Antibody Fv design against colicin

Target, a bacterial colicin: MIENKKKLPDWLRLCASLALLGEIYPNIRMVALKLVNKTLILRYYLDREPTEYDFDSIEVVEMEISSLTTRDEILHSNVECLYSNLPIGKLDYLDGAIYARREYNN

Starting Fv, numbered sequentially along each chain: VH: DVQLVESGGGLVQPGGSRKLSCSASGFTLSKYSMHWVRQAPEKGLEWVAYISKVRDPTYYADTVKGRFTISRDDPKNTLFLQMTSLRSEDTAMYYCVREIRISNDKVMDFWGQGTTLTVSS VL: DIVMTQATSSVPVTPGESVSISCRSSKSVDPEYARRFFYWFLQRPGQSPQLLIYRGSTRFSGVPDRFSGSGSGTAFTLTISRLEAEDVGVYYCMQSQQNPYTFGAGTKLELK

The two are predicted to dock like this:
């Protein structure tokens, strides 16, 4: 995946960043987005297997993004919670990451 | 056992109003997003309305927007579809449908028995 | 809106044979994600629709392995091997890739 940050629009970066205020918790390693033909994918990479807590939490963020956008911008969205132990630089950040946890371990 | 039982259909004149109910049992309705889907011989299956489990935002098909309202009463474990300004093309069997999450996927896993609405003079 | 087209409205069948049902979408928002938001439902006579396949090819719980889904992009197929009499009914495809969710018109399987 090359550095193609032109895929993630500035308005979406802003909306998603606002939606994440107060919603980040230690287990989230990266929050990545994909937007294709007004369909949004919101993805969390976690440092443990997903639980209902994680799905409930990501769905709150999904709803907040929806409340900040219009049907001309987003017509549908879906969420993903994935466990990964890969180095953070190896994670697929889709159209762009809007949060990445600082990682020291090795 | 999971059950969804719709009621409130029947014969209504054009321009009339009707409120459909869907009684849920065997699960807590407020923990799930819910849909109304209708089925007519001429149009087949058509998604009508959706209420999200996350703070209850609602969404509607353009064909019913402004005329239909989805809502729920969580203490009574009941979903509703309030319909106004009914037209002949609203004639259909109306299904109450549960949405569940399987890992990262959402599916319409359980459909009620349906209730028939007929809009005719 | 994404239009789901099931070109065949009815297929006469005999128990024990294999049959395939096709569905095409009018567009794919993202070809890699199209099959993920693709579903098959069965409606037996006098019953409500029931989920058979989600993610284009994953069988829902309790669905026999004689049902299989395949396809990608805009073209999807449901295959029923060793068809049983109870498999008669109307098969619908659906997409949830984009609102509004849309269904195909259905393909009816009938005993000869």
């Amino acid at each position: 995946m090359i550095e193609n940050k032109k895929k993630l629009p500035d308005w979406l970066r802003l909306c998603a960043s606002l939606a994440l205020l107060g919603e980040i918790y230690p287990n989230i390693r990266m929050v990545a987005l994909k937007l294709v033909n007004k369909t949004l994918i919101l993805r969390y990479y976690l440092d443990r297997e997903p639980t209902e807590y994680d799905f409930d939490s990501i769905e709150v963020v999904e709803m907040e993004i929806s409340s900040l956008t219009t049907r001309d911008e987003i017509l549908h969205s879906n969420v993903e919670c994935l466990y990964s132990n890969l180095p953070i630089g190896k994670l697929d950040y889709l159209d762009g990451a809007i949060y990445a946890r600082r990682e020291y371990n090795n | 056992d999971v059950q969804l039982v719709e009621s409130g259909g029947g014969l209504v004149q054009p321009g009339g109003s009707r409120k459909l109910s869907c009684s849920a049992s065997g699960f807590t309705l407020s923990k799930y997003s819910m849909h109304w889907v209708r089925q007519a011989p001429e149009k087949g299956l058509e998604w009508v309305a959706y209420i999200s489990k996350v703070r209850d935002p609602t969404y509607y098909a353009d064909t019913v927007k402004g005329r239909f309202t989805i809502s729920r009463d969580d203490p009574k474990n009941t979903l509703f579809l309030q319909m106004t300004s009914l037209r002949s093309e609203d004639t259909a069997m109306y299904y109450c449908v549960r949405e569940i999450r399987i890992s990262n996927d959402k599916v319409m896993d359980f459909w009620g028995q349906g209730t028939t609405l007929t809009v005719s003079s | 809106d994404i239009v789901m087209t099931q070109a065949t409205s009815s297929v006469p069948v005999t128990p024990g044979e294999s049959v395939s049902i096709s569905c095409r979408s009018s567009k794919s928002v993202d070809p890699e994600y199209a099959r993920r938001f693709f579903y098959w439902f069965l409606q037996r006579p006098g019953q409500s629709p029931q989920l058979l396949i989600y993610r284009g090819s994953t069988r829902f719980s309790g669905v026999p392995d004689r049902f299989s889904g395949s396809g990608s992009g805009t073209a999807f197929t449901l295959t029923i091997s060793r068809l049983e009499a109870e498999d008669v009914g109307v098969y619908y495809c659906m997409q949830s890739q984009q609102n509004p969710y849309t269904f195909g018109a259905g393909t009816k399987l009938e005993l000869k």

All structures are modeled, and every effect on binding is a prediction that no experiment has tested.

Step 1. Light-chain F37->N puts a small amide in place of a CDR-L1 ring that rests on target I41 and N78. The mutation is expected to make little difference, so the starting design remains the reference. The asparagine only grazes target N78, while light-chain Y33 picks up target T39 and N78 and loses its hydrogen bond to target R43. The tyrosine may compensate for the missing ring.

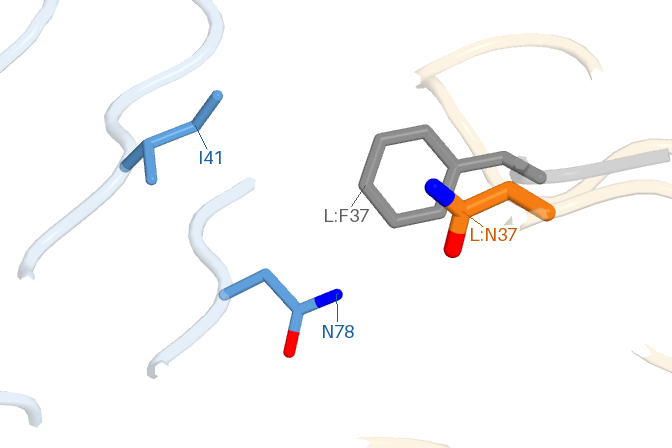
Light-chain F37->N with target I41 and N78, showing the old side chain in gray, the new one in orange and target residues in blue. In every panel, a dashed line is a polar contact in that particular model; a bond that most other predictions lack is treated as absent in the text.

Step 2. Heavy-chain N104->P comes with light-chain N99->G. In CDR-H3, N104 lies against target F55 and E80 and hydrogen-bonds to the target backbone at C81. In CDR-L3, N99 touches target H76 and bonds to the backbone of target L75. The pair is expected to hurt badly and is dropped. No reliable binding pose emerges. Neither proline nor glycine can make a side-chain hydrogen bond, and either could disturb its loop.

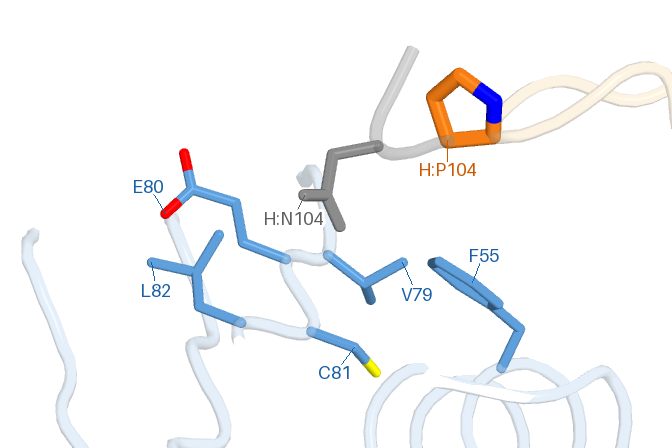
Heavy-chain N104->P with target F55, E80, C81 and their neighbors.

Step 3. Heavy-chain R101->D reverses a CDR-H3 charge that pairs with target E59 beside target F55, and light-chain Y101->K replaces a CDR-L3 ring lying on target H76. Together they are expected to hurt, and the reference stands. The Fv adopts a different pose, with neither new residue in steady contact. Repulsion from target E59 and lost aromatic packing are both plausible causes.

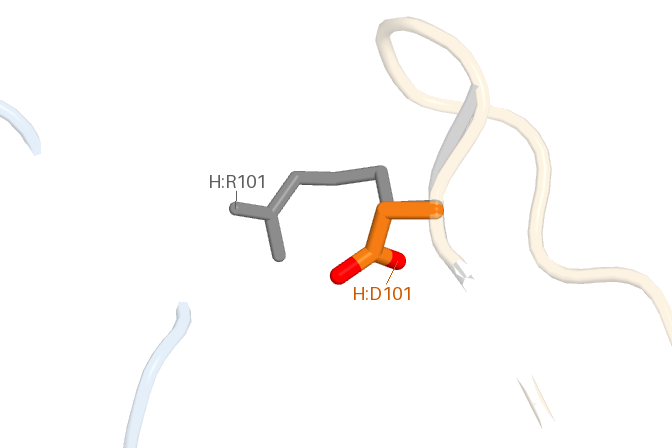
Heavy-chain R101->D, with the old binder laid onto the new pose and no target residue near enough to draw.

Step 4. Heavy-chain S103->P changes a CDR-H3 residue that just brushes target F55, while light-chain F37->L changes the ring on target I41 and N78. This combination is expected to hurt severely and is discarded. The pose is too uncertain for contacts to explain why. Since light-chain position 37 tolerates asparagine, a proline distorting CDR-H3 is a reasonable suspect, though it is not tested alone.

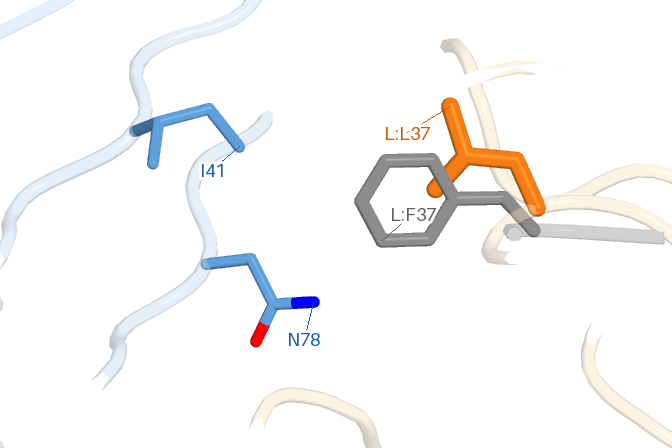
Light-chain F37->L with target I41 and N78, the variant laid onto the earlier design's pose.

Step 5. Light-chain S28->D in CDR-L1 accompanies light-chain Q97->F in CDR-L3. The serine scarcely reaches target N37, and the glutamine skims target T39 and H76. The pair is expected to help and becomes the reference. The aspartate stays peripheral, but the phenylalanine settles against target V36 and T39, its backbone hydrogen-bonding to the latter. Heavy-chain D62 also gains a salt bridge to target R71. Covering nonpolar strand surface probably contributes, although neither mutation is isolated.

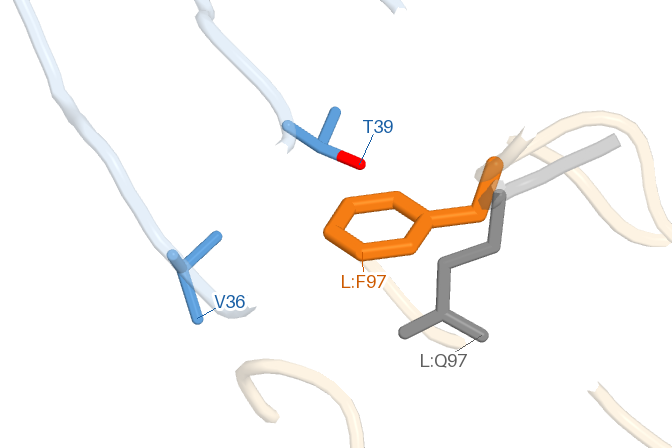
Light-chain Q97->F with target V36 and T39.

Step 6. Heavy-chain R55->Q is paired with light-chain F37->L. The CDR-H2 arginine lies along target M63 and forms a salt bridge with target E64, and the phenylalanine contacts target I41 and N78. The mutations are expected to hurt, and neither is kept. The glutamine finds no lasting contact, the leucine hardly reaches target N78, and heavy-chain V54 leaves target E59 and V60. A looser hold on the target helix may be part of the cost.

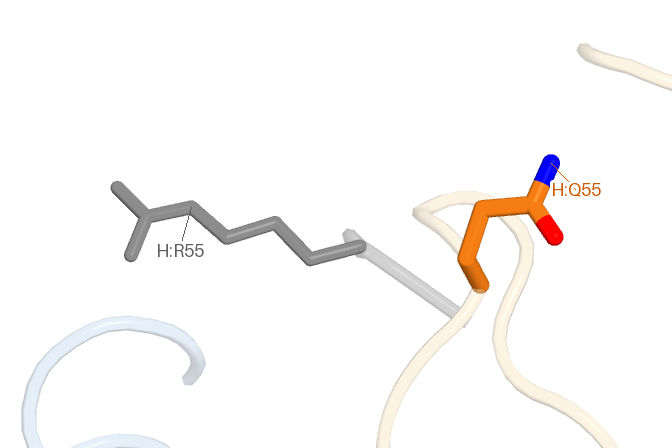
Heavy-chain R55->Q, with the old binder laid onto the new pose and no target residue within drawing range.

Step 7. Heavy-chain R55->Y alone replaces the arginine on target M63 and E64. The expected effect is neutral, leaving the reference unchanged. The tyrosine only brushes target V60 and E64, while heavy-chain P57 comes against target M63. The salt bridge to target E64 thus appears dispensable, perhaps because nearby packing makes up for it.

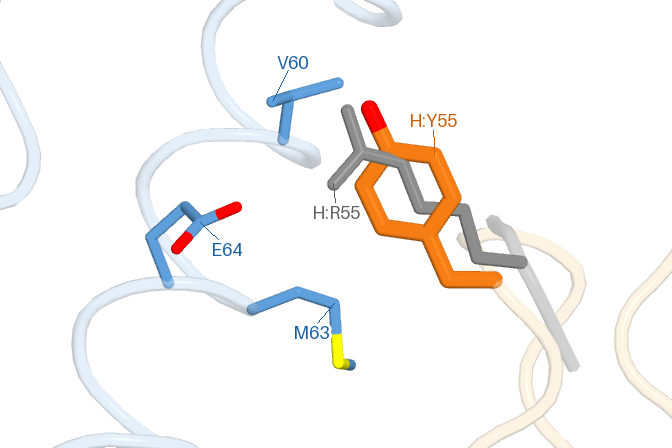
Heavy-chain R55->Y with target V60, M63 and E64.

Step 8. Light-chain Q98->F exchanges a CDR-L3 glutamine that hydrogen-bonds to the backbone of target N37. It is expected to help, and the reference takes it on. The new ring covers target V36, light-chain F97 extends to target I41, and light-chain N99 meets target L75. Light-chain D30 and F37 give up target V36 and I41, respectively. Hydrophobic packing by CDR-L3 seems worth more here than the lost hydrogen bond.

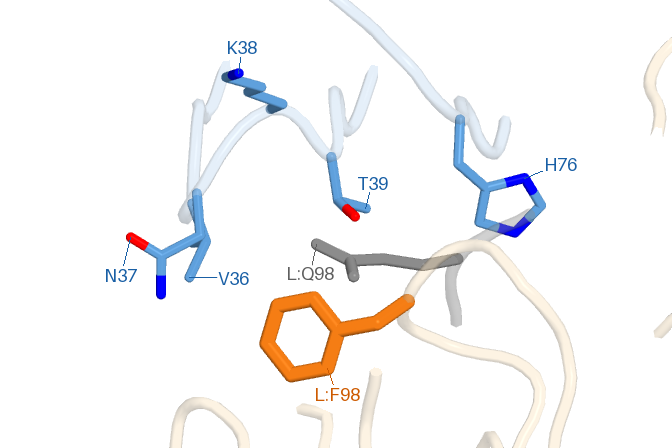
Light-chain Q98->F with target V36, N37, K38, T39 and H76.

Step 9. Heavy-chain R101->T shortens the arginine, which now bridges to target E52 and E59 while resting on target F55. This single mutation is expected to hurt greatly, so the arginine stays. Threonine makes no stable contact, and heavy-chain N104 also slips off target F55. The acidic helix apparently favors a long, positive side chain that can reach its glutamates while lying against the ring.

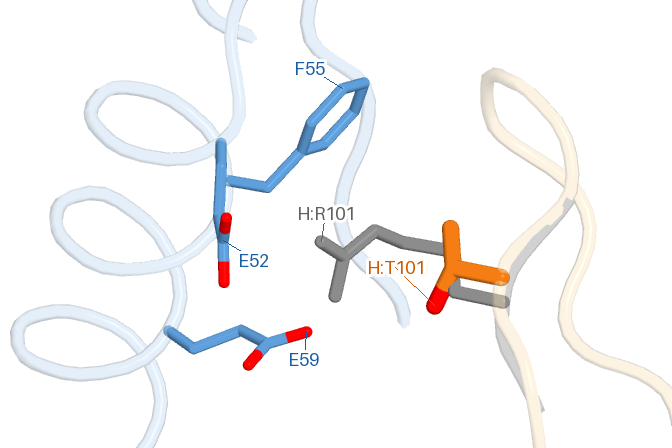
Heavy-chain R101->T with target E52, F55 and E59.

Step 10. Heavy-chain N104->Y enlarges the residue at target F55, E80 and C81, and light-chain F37->D places an acid where the ring meets target N78. The pair is expected to hurt badly and is set aside. There is no dependable pose from which to read contacts. Crowding by tyrosine, loss of the bond to the target backbone, or added negative charge near target E80 could each contribute.

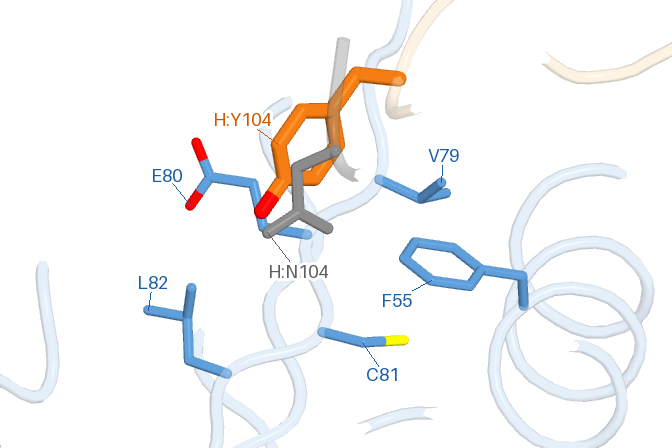
Heavy-chain N104->Y with target F55, E80, C81 and their neighbors.

Step 11. Light-chain Y101->S removes the ring that leans on target H76. This is expected to hurt, and the reference keeps its tyrosine. Serine holds no steady contact, light-chain F98 loses target V36, and heavy-chain R101 loses its bridge to target E52. The tyrosine likely both covers the histidine and helps position the surrounding loops.

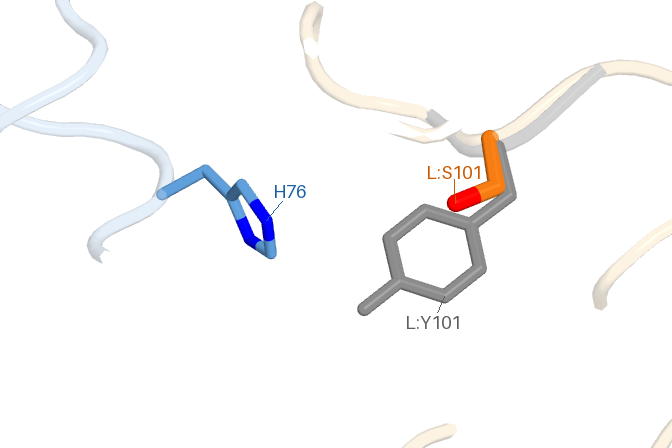
Light-chain Y101->S with target H76.

Step 12. Heavy-chain K53->H alters a CDR-H2 lysine salt-bridged to target E59, and light-chain N99->L alters an asparagine lying against target L75. The two are expected to help, and both enter the reference. Histidine retains target E59 through a hydrogen bond, and leucine spans target L75 and H76. Light-chain F98 adds target T39, while heavy-chain Y59 trades a hydrogen bond to target S66 for packing against target R71. A broader nonpolar CDR-L3 surface is a plausible reason, but the two contributions cannot be separated.

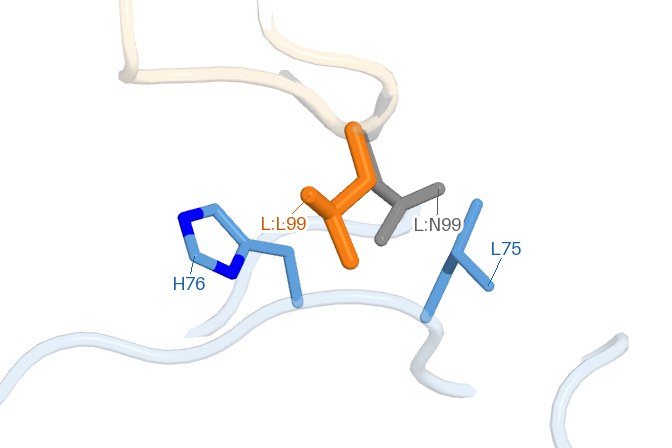
Light-chain N99->L with target L75 and H76.

Step 13. Light-chain E32->D and light-chain F37->D both fall in CDR-L1. The glutamate pairs with target K34 close to the like-charged target D92, and the phenylalanine touches target N78. The combination is expected to hurt and is not carried forward. Light-chain D32 loses the salt bridge yet stays near target D92, light-chain D37 only grazes target N78, and light-chain Y33 comes off target K34. Keeping a repulsion while losing an attraction may account for some of the cost.

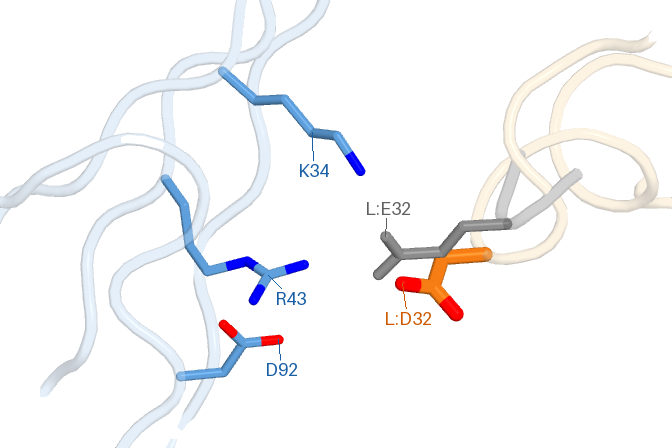
Light-chain E32->D with target K34, R43 and D92.

Step 14. Heavy-chain R55->N changes the contact with target M63 and E64, and heavy-chain N104->L changes the one with target F55, E80 and C81. They are expected to hurt severely, and the reference holds. The new asparagine scarcely meets target M63. Leucine keeps target F55 but loses target E80 and the hydrogen bond to target C81. Leucine is close to asparagine in shape, so the missing amide may matter, though the other mutation could share the blame.

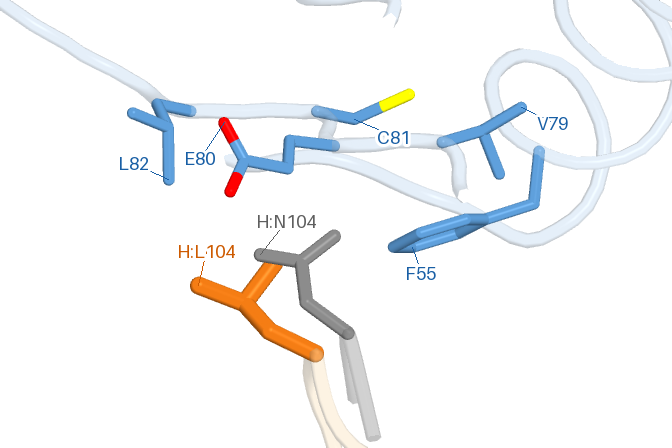
Heavy-chain N104->L with target F55, E80, C81 and their neighbors.

Step 15. Heavy-chain Y59->M replaces the CDR-H2 ring on target R71, while heavy-chain R101->G removes the side chain engaging target E52, F55 and E59. This variant is expected to hurt greatly and is dropped. Methionine merely skims target L75, glycine has no steady contact, and heavy-chain T58 loses its backbone hydrogen bond to target R71. Step 9 suggests that losing the arginine could be enough, leaving the methionine's share unknown.

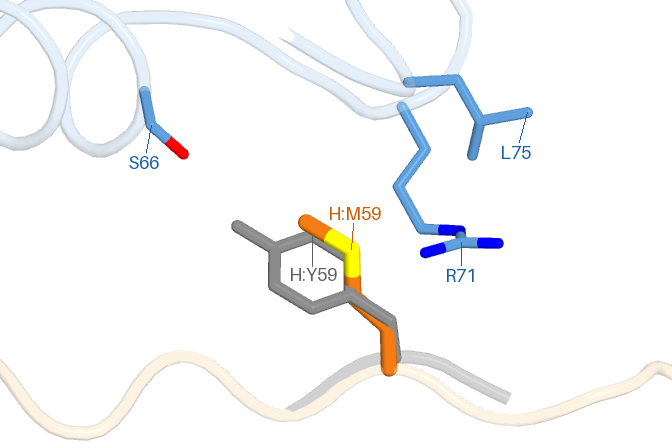
Heavy-chain Y59->M with target S66, R71 and L75.

Step 16. Light-chain R36->Y comes with light-chain L99->G. The CDR-L1 arginine lies against target E80 in a salt bridge, and the leucine covers target L75 and H76. The pair is expected to hurt badly, and neither is retained. Tyrosine finds no lasting partner, glycine hardly reaches the leucine's former contacts, and CDR-H2 loses contacts with target M63 and R71. The lost charge pair and the uncovered nonpolar patch may both contribute.

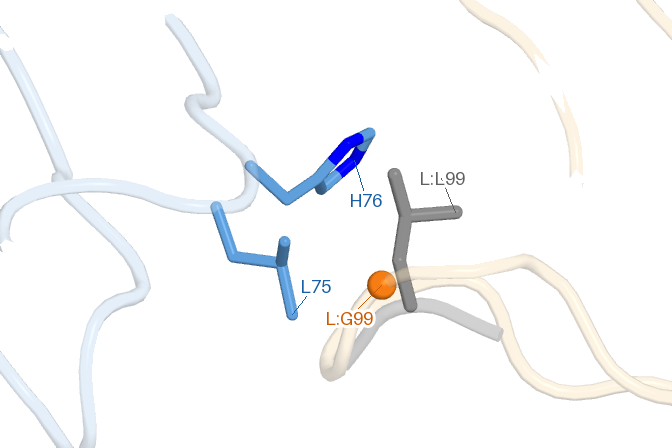
Light-chain L99->G with target L75 and H76.

The best design is the reference from step 12, which carries heavy-chain K53->H and light-chain S28->D, Q97->F, Q98->F and N99->L. It is predicted to bind far better than the starting Fv, and its interface is modeled with confidence.

Final Fv: VH: DVQLVESGGGLVQPGGSRKLSCSASGFTLSKYSMHWVRQAPEKGLEWVAYISHVRDPTYYADTVKGRFTISRDDPKNTLFLQMTSLRSEDTAMYYCVREIRISNDKVMDFWGQGTTLTVSS VL: DIVMTQATSSVPVTPGESVSISCRSSKDVDPEYARRFFYWFLQRPGQSPQLLIYRGSTRFSGVPDRFSGSGSGTAFTLTISRLEAEDVGVYYCMQSFFLPYTFGAGTKLELK

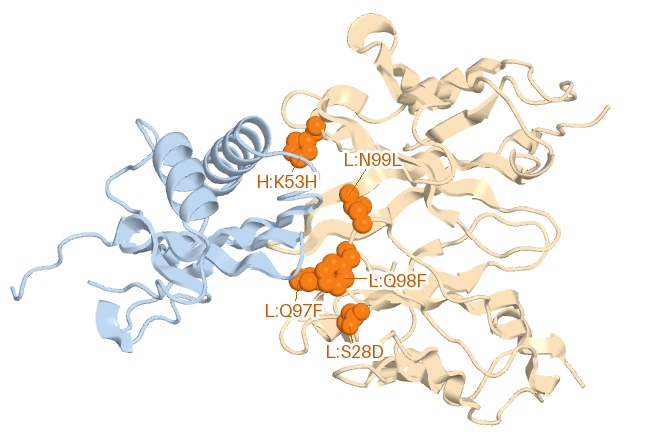
The final complex, with the target in pale blue, the binder in pale orange and side chains that differ from the start as orange spheres.

Against this colicin, the predictions favor a hydrophobic CDR-L3. Light-chain F97 and F98 together cover the strand surface at target V36, T39 and I41, light-chain L99 rests on target L75 and H76, and light-chain Y101 adds a ring against that histidine. Single mutations support light-chain F98 and Y101, whereas the evidence for the other two comes from pairs.

Opposite the target's acidic residues, the predictions favor positive or hydrogen-bonding side chains. The clearest case is heavy-chain R101 at target E52, F55 and E59. Paired mutations also point to light-chain R36 at target E80, heavy-chain H53 at target E59, and the small amide of heavy-chain N104 at the backbone of target C81. They likewise suggest keeping heavy-chain Y59 on target R71, and an acid at light-chain position 32 long enough to reach target K34.

The changes to avoid are those that strip heavy-chain R101 of its length and charge or shrink the CDR-L3 side chains. Prolines in CDR-H3 and replacements of heavy-chain N104 also look risky, though they appear only in pairs. Light-chain F37->N and heavy-chain R55->Y are each tolerated, with no predicted gain.